# A nanobody against a cyclophyllidean Mth938 domain-containing protein

The target is an Mth938 domain-containing protein from Cyclophyllidea, an order of tapeworms, and the sequence used may be just one domain of it. The site was a group of loops rich in aromatic side chains, and the binder was a 117-residue nanobody (VHH).

Target sequence: MHASSHFYYPNLFYLLNHTVWSKESKRVTRLVCRQMTSPKILKMSWGSISLEKIGEDGKAVKGEEVVYRDAKVWPGGSCGWDWNKGGTSHWGGITREDVEDLKEKGAEVVVLTRGQWAFLHVPPEVVKELEALNFKVIVERTAPAMETYNKLVTEGHRVAGLFHTTC

Starting nanobody: QVQLQESGGGLVQPGGSLRLSCAASGSSISILNVGWYRQAPGKQRELVAAISTGGNTDYADSVKGRFTISRDNAKNTVYLQMNSLKPEDTAVYYCTAYDEETDPDYWGQGTQVTVSS

Backbone model:
């Protein structure tokens, strides 16, 4: 038996608690998201991060990449992380707005980075909010977080994250 | 336990210069990432300059080209040279440090910079 199947759900309550008509729409969305691949991080340097490009089928496009200054990533996609939209700052930290759109992307793990020099605050209330929604939340400096993220993706986990590539 | 003490603040006219100092005790500055934050009245603190353990530097856009952060390991001190000062640079400036071997951030008590005619 393949123990690492990304379609395996050991929690029986997932199926029992999710079925009404509006829940059926969410159920279909969950199944589609579980087929999506999280993009691997290909390289990172000061102020730059590149990732696998994810195609319309939700899978990595061989030989293609996307590049951002800072990135949001999720199963099936990525985009640039715009601190102005979330009101993000080093002192105030990652905001609830920064993580809001990651909640419905089919991830089971969320990686939040503190920046390469750990000057980006990650507020405990943001972490607790995600944990209350049953995410596993990982908070690390960006360089070790990249290694952790890629390991989880390689193991078949559905991972989302916020990657800050400067201080 | 690391302690940070800022100095060098004061009153200066627009266009003037100040050099802030952040002296560390209890640990070597060479193993710390050090940053300067500022807090203007009614605003949150913002990171304006940082220097890594390796000596790399980064700056907020609002101060690039005017502020320079540097480190003097012999004096166990980090400096912020502030040139071409503007009234909007008026704030309390705080030194902070991150010890890559521990989790706690360390903070100084702050030094006031006032840019006014």
């Amino acid at each position: 038996m393949h123990a690492s199947s990304h379609f395996y759900y050991p929690n029986l309550f997932y199926l029992l608690n999710h079925t009404v008509w509006s829940k059926e729409s969410k159920r279909v969305t969950r199944l589609v998201c579980r087929q999506m691949t999280s993009p691997k991080i290909l390289k990172m340097s000061w102020g730059s991060i590149s990732l696998e490009k994810i195609g319309e089928d939700g899978k990595a496009v061989k030989g293609e990449e996307v590049v951002y200054r800072d990135a949001k990533v999720w199963p099936g996609g990525s985009c640039g992380w715009d601190w102005n939209k979330g009101g993000t700052s080093h002192w105030g930290g990652i905001t609830r707005e920064d993580v809001e759109d990651l909640k419905e992307k089919g991830a089971e793990v969320v990686v939040l980075t503190r920046g390469q020099w750990a000057f980006l605050h990650v507020p405990p209330e943001v972490v607790k909010e995600l944990e209350a929604l049953n995410f596993k939340v990982i908070v690390e400096r960006t360089a070790p977080a990249m290694e952790t993220y890629n390991k989880l993706v390689t193991e078949g986990h559905r991972v989302a994250g916020l990657f800050h590539t400067t201080c | 336990q690391v302690q940070l003490q800022e100095s060098g603040g004061g009153l200066v006219q627009p266009g003037g210069s100040l050099r802030l100092s952040c002296a560390a005790s209890g640990s070597s500055i060479s193993i710390l990432n050090v940053g300067w934050y500022r807090q203007a009245p009614g605003k949150q603190r913002e990171l304006v300059a940082a220097i890594s353990t390796g000596g790399n530097t980064d700056y907020a856009d609002s101060v690039k080209g005017r502020f320079t952060i540097s480190r003097d390991n012999a004096k166990n001190t980090v400096y912020l040279q502030m040139n071409s000062l503007k009234p909007e640079d008026t704030a309390v400036y705080y030194c902070t440090a991150y010890d890559e071997e521990t989790d706690p951030d360390y903070w100084g008590q702050g030094t006031q910079v006032t840019v006014s005619s």

Residues are numbered sequentially along each chain, without an antibody numbering scheme. Every structure, and every gain, loss or lack of effect described here, was computed rather than measured.

In the starting model, the target's Trp117 and Phe119 lay against the nanobody's Asn33 and Ala50, with Ser52, Asn56 and Asp58 also meeting Trp117. The nanobody's framework residues Tyr37, Arg45 and Trp107 surrounded the target's Trp91. Each design below was made from, and compared with, the best one up to that point, called the parent.

## The loops facing Trp117 and Phe119

Changing Val34 to Ile in CDR1 and Tyr98 to Trp in CDR3 was predicted to be very harmful. In the parent, Val34 only grazed the target's Phe119, while Tyr98 rested on its Ala118. The variant could not be placed on the target with confidence. Both changes added bulk, so crowding was a possible cause, but their effects could not be separated.

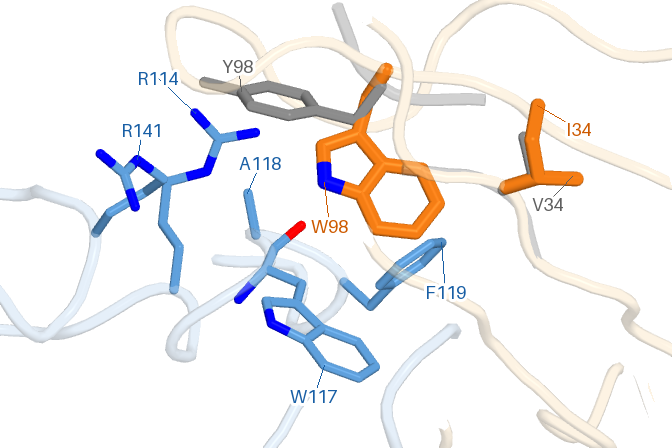
Tyr98 to Trp and Val34 to Ile, overlaid on the parent's pose near the target's Trp117, Ala118 and Phe119, with old side chains gray, new ones orange and target residues blue. In every panel, a dashed line is a polar contact in that particular model; the discussion ignores those that don't recur across predictions.

With Asp58 to Arg alone, in CDR2, the nanobody was predicted to bind much more weakly. Asp58 had lain against the target's Trp46 and Trp117, and its replacement left no reliable binding pose. Arginine often pairs well with tryptophan rings, but here its greater length or reversed charge apparently did not suit the site.

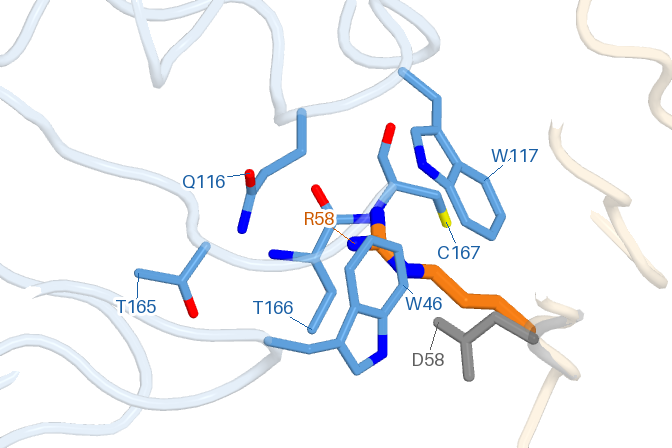
Asp58 to Arg, overlaid on the parent's pose beside the target's Trp46, Trp117 and Cys167.

Ile31 to Val, in CDR1, was predicted to be harmless, leaving the design about level with its parent. Neither side chain made a lasting contact with the target, so removing a methyl group probably mattered little. The parent kept Ile31.

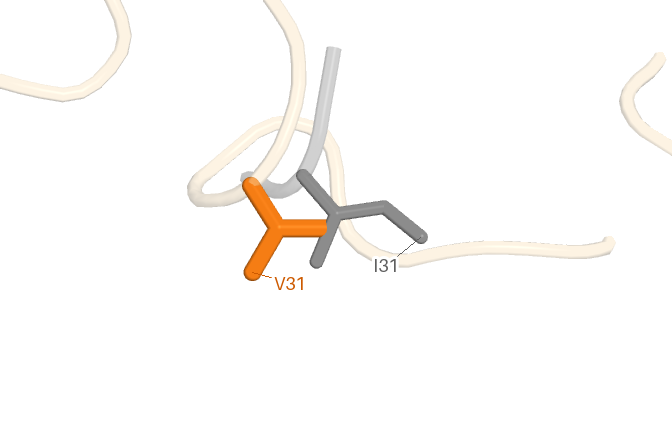
Ile31 to Val, with no target residue near enough to be shown.

## CDR2 and Trp117

A design combining Ile51 to Phe with Ser52 to Trp was predicted to bind far more weakly. Ser52 had sat directly against the target's Trp117, which Ile51 only brushed. Aromatic rings can stack on a tryptophan if they have room, but this pair gave no dependable model of the complex.

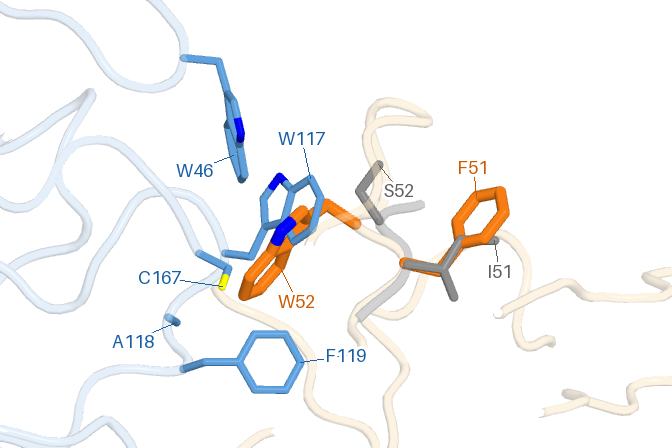
Ser52 to Trp and Ile51 to Phe, overlaid on the parent's pose near the target's Trp46, Trp117 and Phe119.

Ser52 to Tyr together with Asp58 to Thr was predicted to do serious harm. Both original residues had touched the target's Trp117, and Asp58 also reached Trp46. The variant, with a ring at one position and no charge at the other, had no trustworthy pose. Either change could have been responsible.

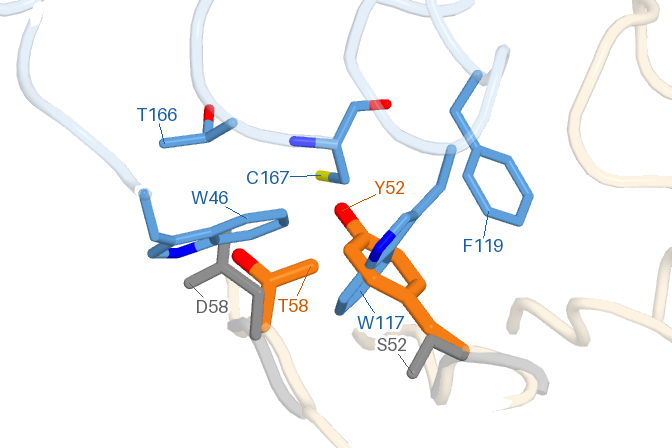
Ser52 to Tyr and Asp58 to Thr, overlaid on the parent's pose beside the target's Trp46 and Trp117.

The next design paired Ser52 to Thr with Asp103 to Glu in CDR3, and its predicted binding was much weaker. In the parent, Ser52 lay on the target's Trp117 and Asp103 was just within reach of its Arg114. Each change added only one carbon and kept the functional group, yet the variant could not be positioned reliably. The old contacts did not explain so large an effect.

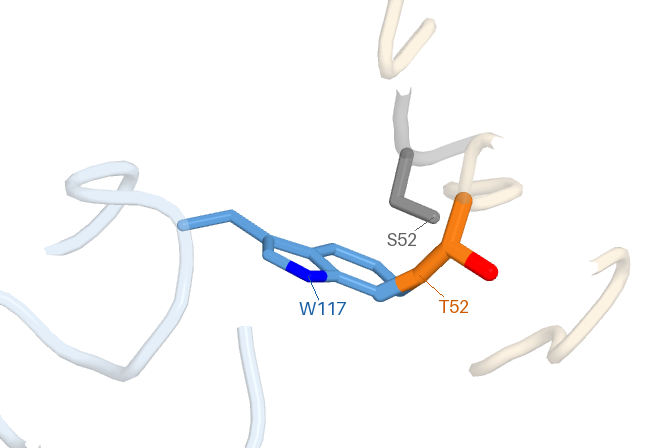
Ser52 to Thr next to the target's Trp117.

Ile51 to Leu with Ser52 to Asp was also predicted to be very harmful. Position 51 had only skirted the target's Trp117, whereas the change at 52 put a charge where serine had met the ring. Again no convincing pose emerged. Every replacement for Ser52 had been larger than serine, which suggested a tight space, although none was tested alone. The starting nanobody remained the parent.

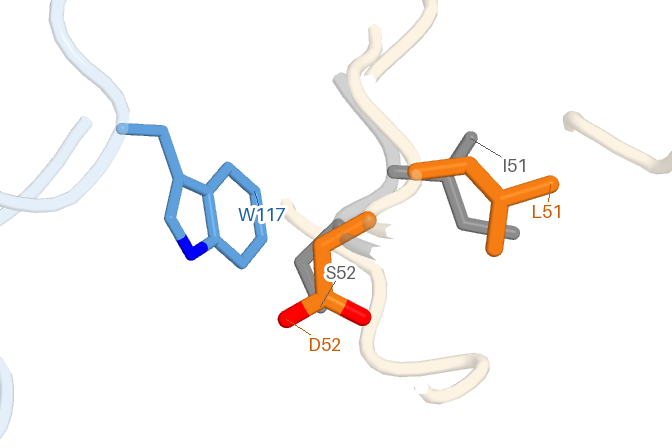
Ser52 to Asp and Ile51 to Leu near the target's Trp117.

## CDR3 and the edge of the site

With Pro104 to Val in CDR3, the nanobody was predicted to bind more tightly. Neither proline nor valine held a steady contact with the target. Elsewhere, however, the neighboring Asp105 gained a salt bridge to the target's Arg114, and framework Leu47 came to rest against its Cys167. Proline restricts the backbone, so replacing it may have let the loop settle into a better position. This design became the parent.

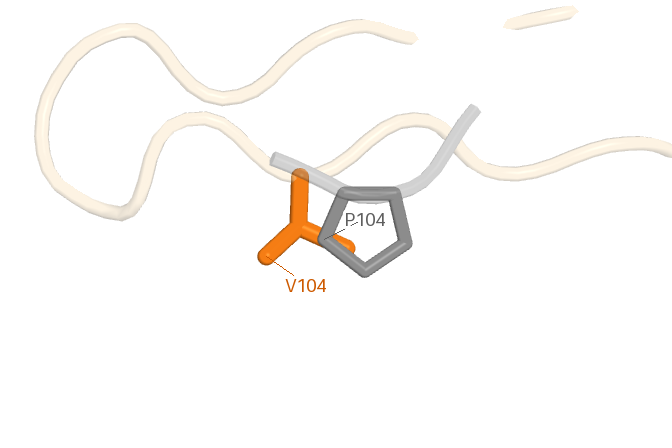
Pro104 to Val, with no target residue close enough to appear.

Two CDR3 changes, Glu100 to Asp and Asp105 to Gln, were together predicted to weaken binding greatly. In the new parent, Glu100 lay along the target's Arg141 and formed a salt bridge with it, while Asp105 paired with Arg114. The shorter Asp100 hardly reached Arg141, and the neutral Gln105 only brushed the target's Phe119. The nanobody's Asn33 also lost its contact with Phe119 and its hydrogen bond to the Trp117 backbone. Losing both ion pairs with little in return was a plausible cause.

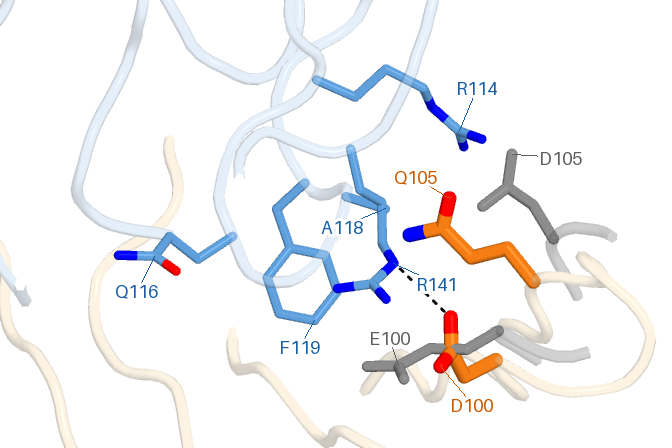
Glu100 to Asp and Asp105 to Gln near the target's Arg114, Phe119 and Arg141.

When Tyr98 to Glu accompanied Glu100 to Asp, the design was predicted to bind much more weakly. The parent's Tyr98 had lain against the target's Ala118 and Arg141, and Glu100 had paired with that arginine. In the variant, the nanobody shifted on the target. Glu98 formed a salt bridge with Arg69, hydrogen-bonded to Thr166 and touched Cys167, while Asp100 hydrogen-bonded to His90. The nanobody's Tyr37 left the target's His90 and Trp91, and Asn33 lost its backbone hydrogen bond. The new polar contacts apparently did not make up for the original fit.

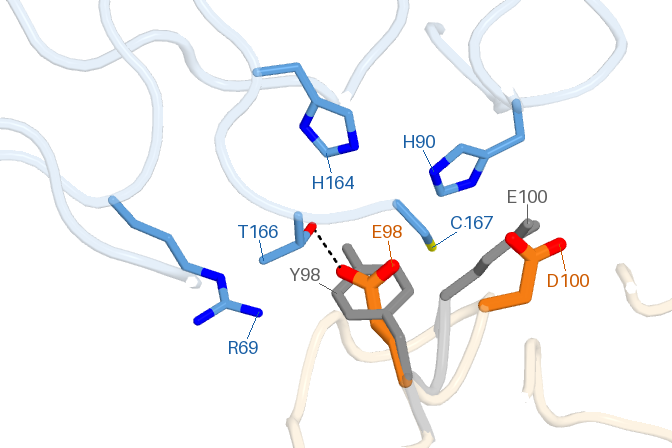
Tyr98 to Glu and Glu100 to Asp, with the parent overlaid on the variant's pose near the target's Arg69, His90, Thr166 and Cys167.

## Around the central aromatic patch

Gly35 to Ala in CDR1, combined with Ile51 to Leu in CDR2, was predicted to be harmful. Alanine's methyl group made fuller contact with the target's Phe119 than glycine had, and Leu51 stayed at the fringe of Trp117. But the nanobody's Leu47 lost Phe119, Tyr37 lost the target's His90, and Asn33 lost its hydrogen bond to the Trp117 backbone. The methyl may have gained its contact at the expense of its neighbors, though Leu51 could also have contributed.

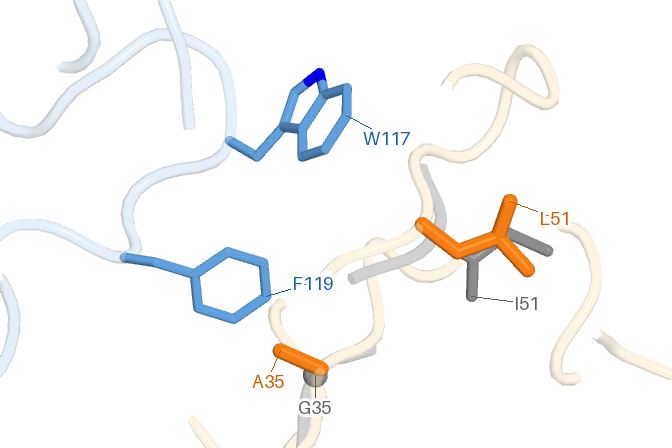
Gly35 to Ala and Ile51 to Leu beside the target's Trp117 and Phe119.

The design carrying Thr57 to Tyr in CDR2 and Glu100 to Asp was predicted to bind more weakly. Tyrosine, like threonine, made only glancing contact with the target's Trp117. Asp100 kept the salt bridge to Arg141 this time, but no longer lay along that side chain as glutamate had. The Asn33 hydrogen bond and the contact between Tyr37 and the target's His90 also disappeared. Glutamate's extra methylene may help it both reach and rest against the arginine, though aspartate was never tested alone.

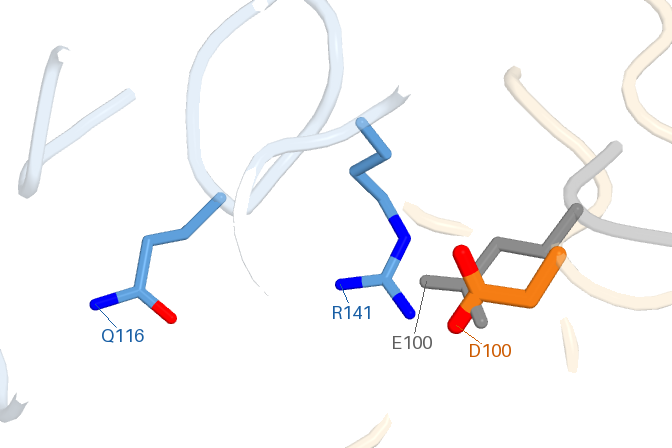
Glu100 to Asp near the target's Gln116 and Arg141.

A large loss was predicted for Asp58 to Ile with Glu100 to Ala. Asp58 had touched the target's Trp46 and Trp117, and Glu100 had paired with its Arg141. Without these acids, the complex could not be modelled with confidence. Alanine could not form the salt bridge, and a hydrophobic residue between the tryptophans was not enough to rescue the design.

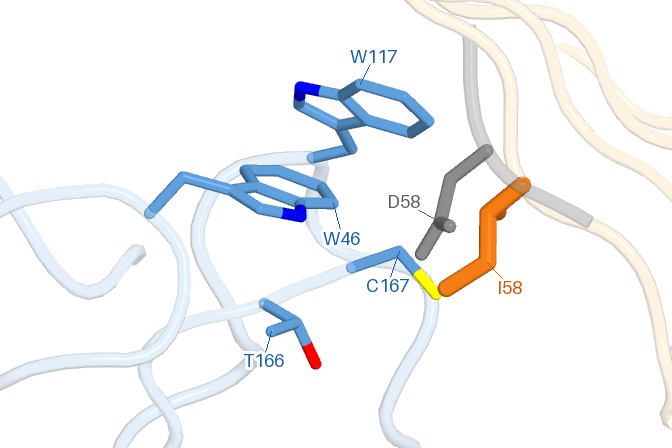
Asp58 to Ile beside the target's Trp46, Trp117 and Cys167.

Val34 to Gly, alone in CDR1, was predicted to weaken binding. Both residues only grazed the target's Phe119. The nanobody's Asp103 gained a salt bridge to the target's Arg114, while Leu47 lost its contact with Cys167. These shifts did not clearly explain the result. This position usually points into a nanobody's core, so glycine may have removed support from the binding surface.

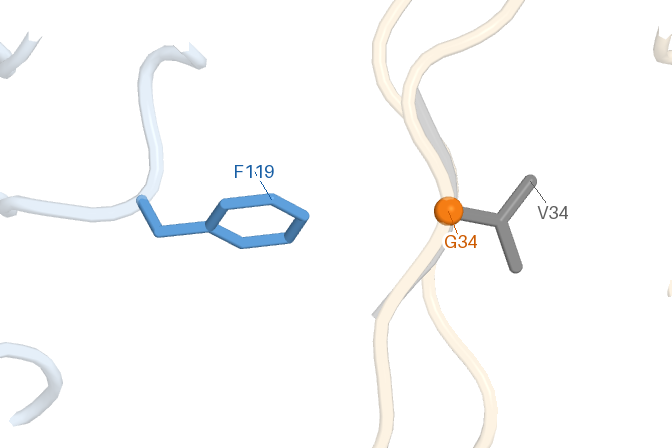
Val34 to Gly near the target's Phe119.

With Asn56 to Gly in CDR2 and Asp105 to Phe in CDR3, the nanobody was predicted to bind more tightly. Gly56 retained little of asparagine's contact with the target's Trp117. Phe105 gave up the salt bridge to Arg114 and settled against the target's Ala118 and Phe119, while Asp103 took over the pairing with Arg114. The Asn33 hydrogen bond was lost, as were the contacts of Tyr37 with the target's His90 and of Leu47 with its Cys167. Covering nonpolar surface while keeping an ion pair may have outweighed those losses, but neither change was tested alone. Both were kept.

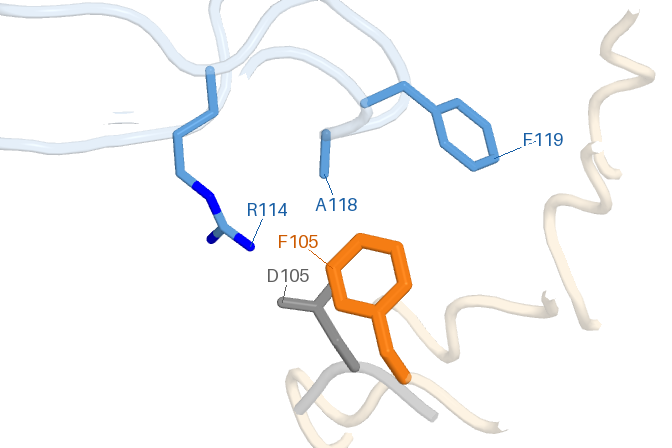
Asp105 to Phe beside the target's Arg114, Ala118 and Phe119.

## The resulting complex

The best design overall carried Asn56 to Gly, Pro104 to Val and Asp105 to Phe. It was predicted to bind much more tightly than the starting nanobody, and its interface was modelled with moderate confidence.

Final nanobody: QVQLQESGGGLVQPGGSLRLSCAASGSSISILNVGWYRQAPGKQRELVAAISTGGGTDYADSVKGRFTISRDNAKNTVYLQMNSLKPEDTAVYYCTAYDEETDVFYWGQGTQVTVSS

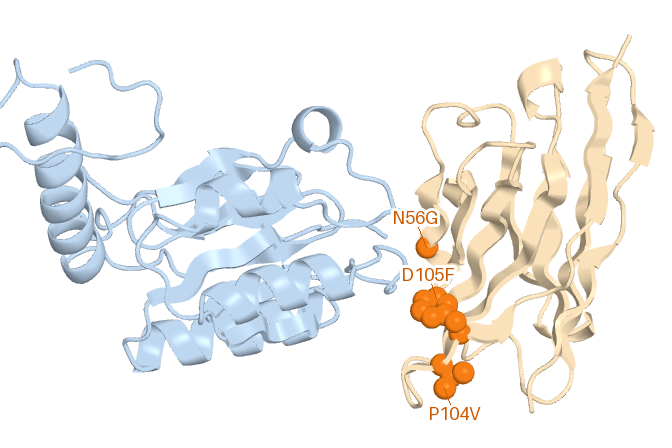
The whole final complex, with the target pale blue, the nanobody pale orange and the side chains that differ from the start shown as orange spheres.

## What the target wants from a binder

The predictions favored close coverage of the target's Trp117, Ala118 and Phe119. Small binder residues, Asn33, Ala50 and Ser52, met Trp117, while the larger Tyr37, Leu47, Tyr98 and Phe105 covered Ala118 and Phe119. Tyr37 also hydrogen-bonded to the Phe119 backbone and joined Gln44, Arg45 and Trp107 around the target's Trp91. These framework contacts were never varied directly.

At the edge, the favored designs offered acids to the target's arginines: Glu100 for Arg141, and Asp105 or Asp103 for Arg114. They kept Asp58 beside the target's Trp46 and valine at binder position 34. Valine was preferred to proline at 104, despite making no steady contact.

The clearest changes to avoid were Asp58 to Arg and Val34 to Gly, each predicted to be harmful alone. Designs that enlarged Gly35 or Ser52, replaced Tyr98 or shortened Glu100 also fared worse, though always with a second change present. A new contact was no guarantee of tighter predicted binding, and its value appeared to depend on how well the surrounding fit survived.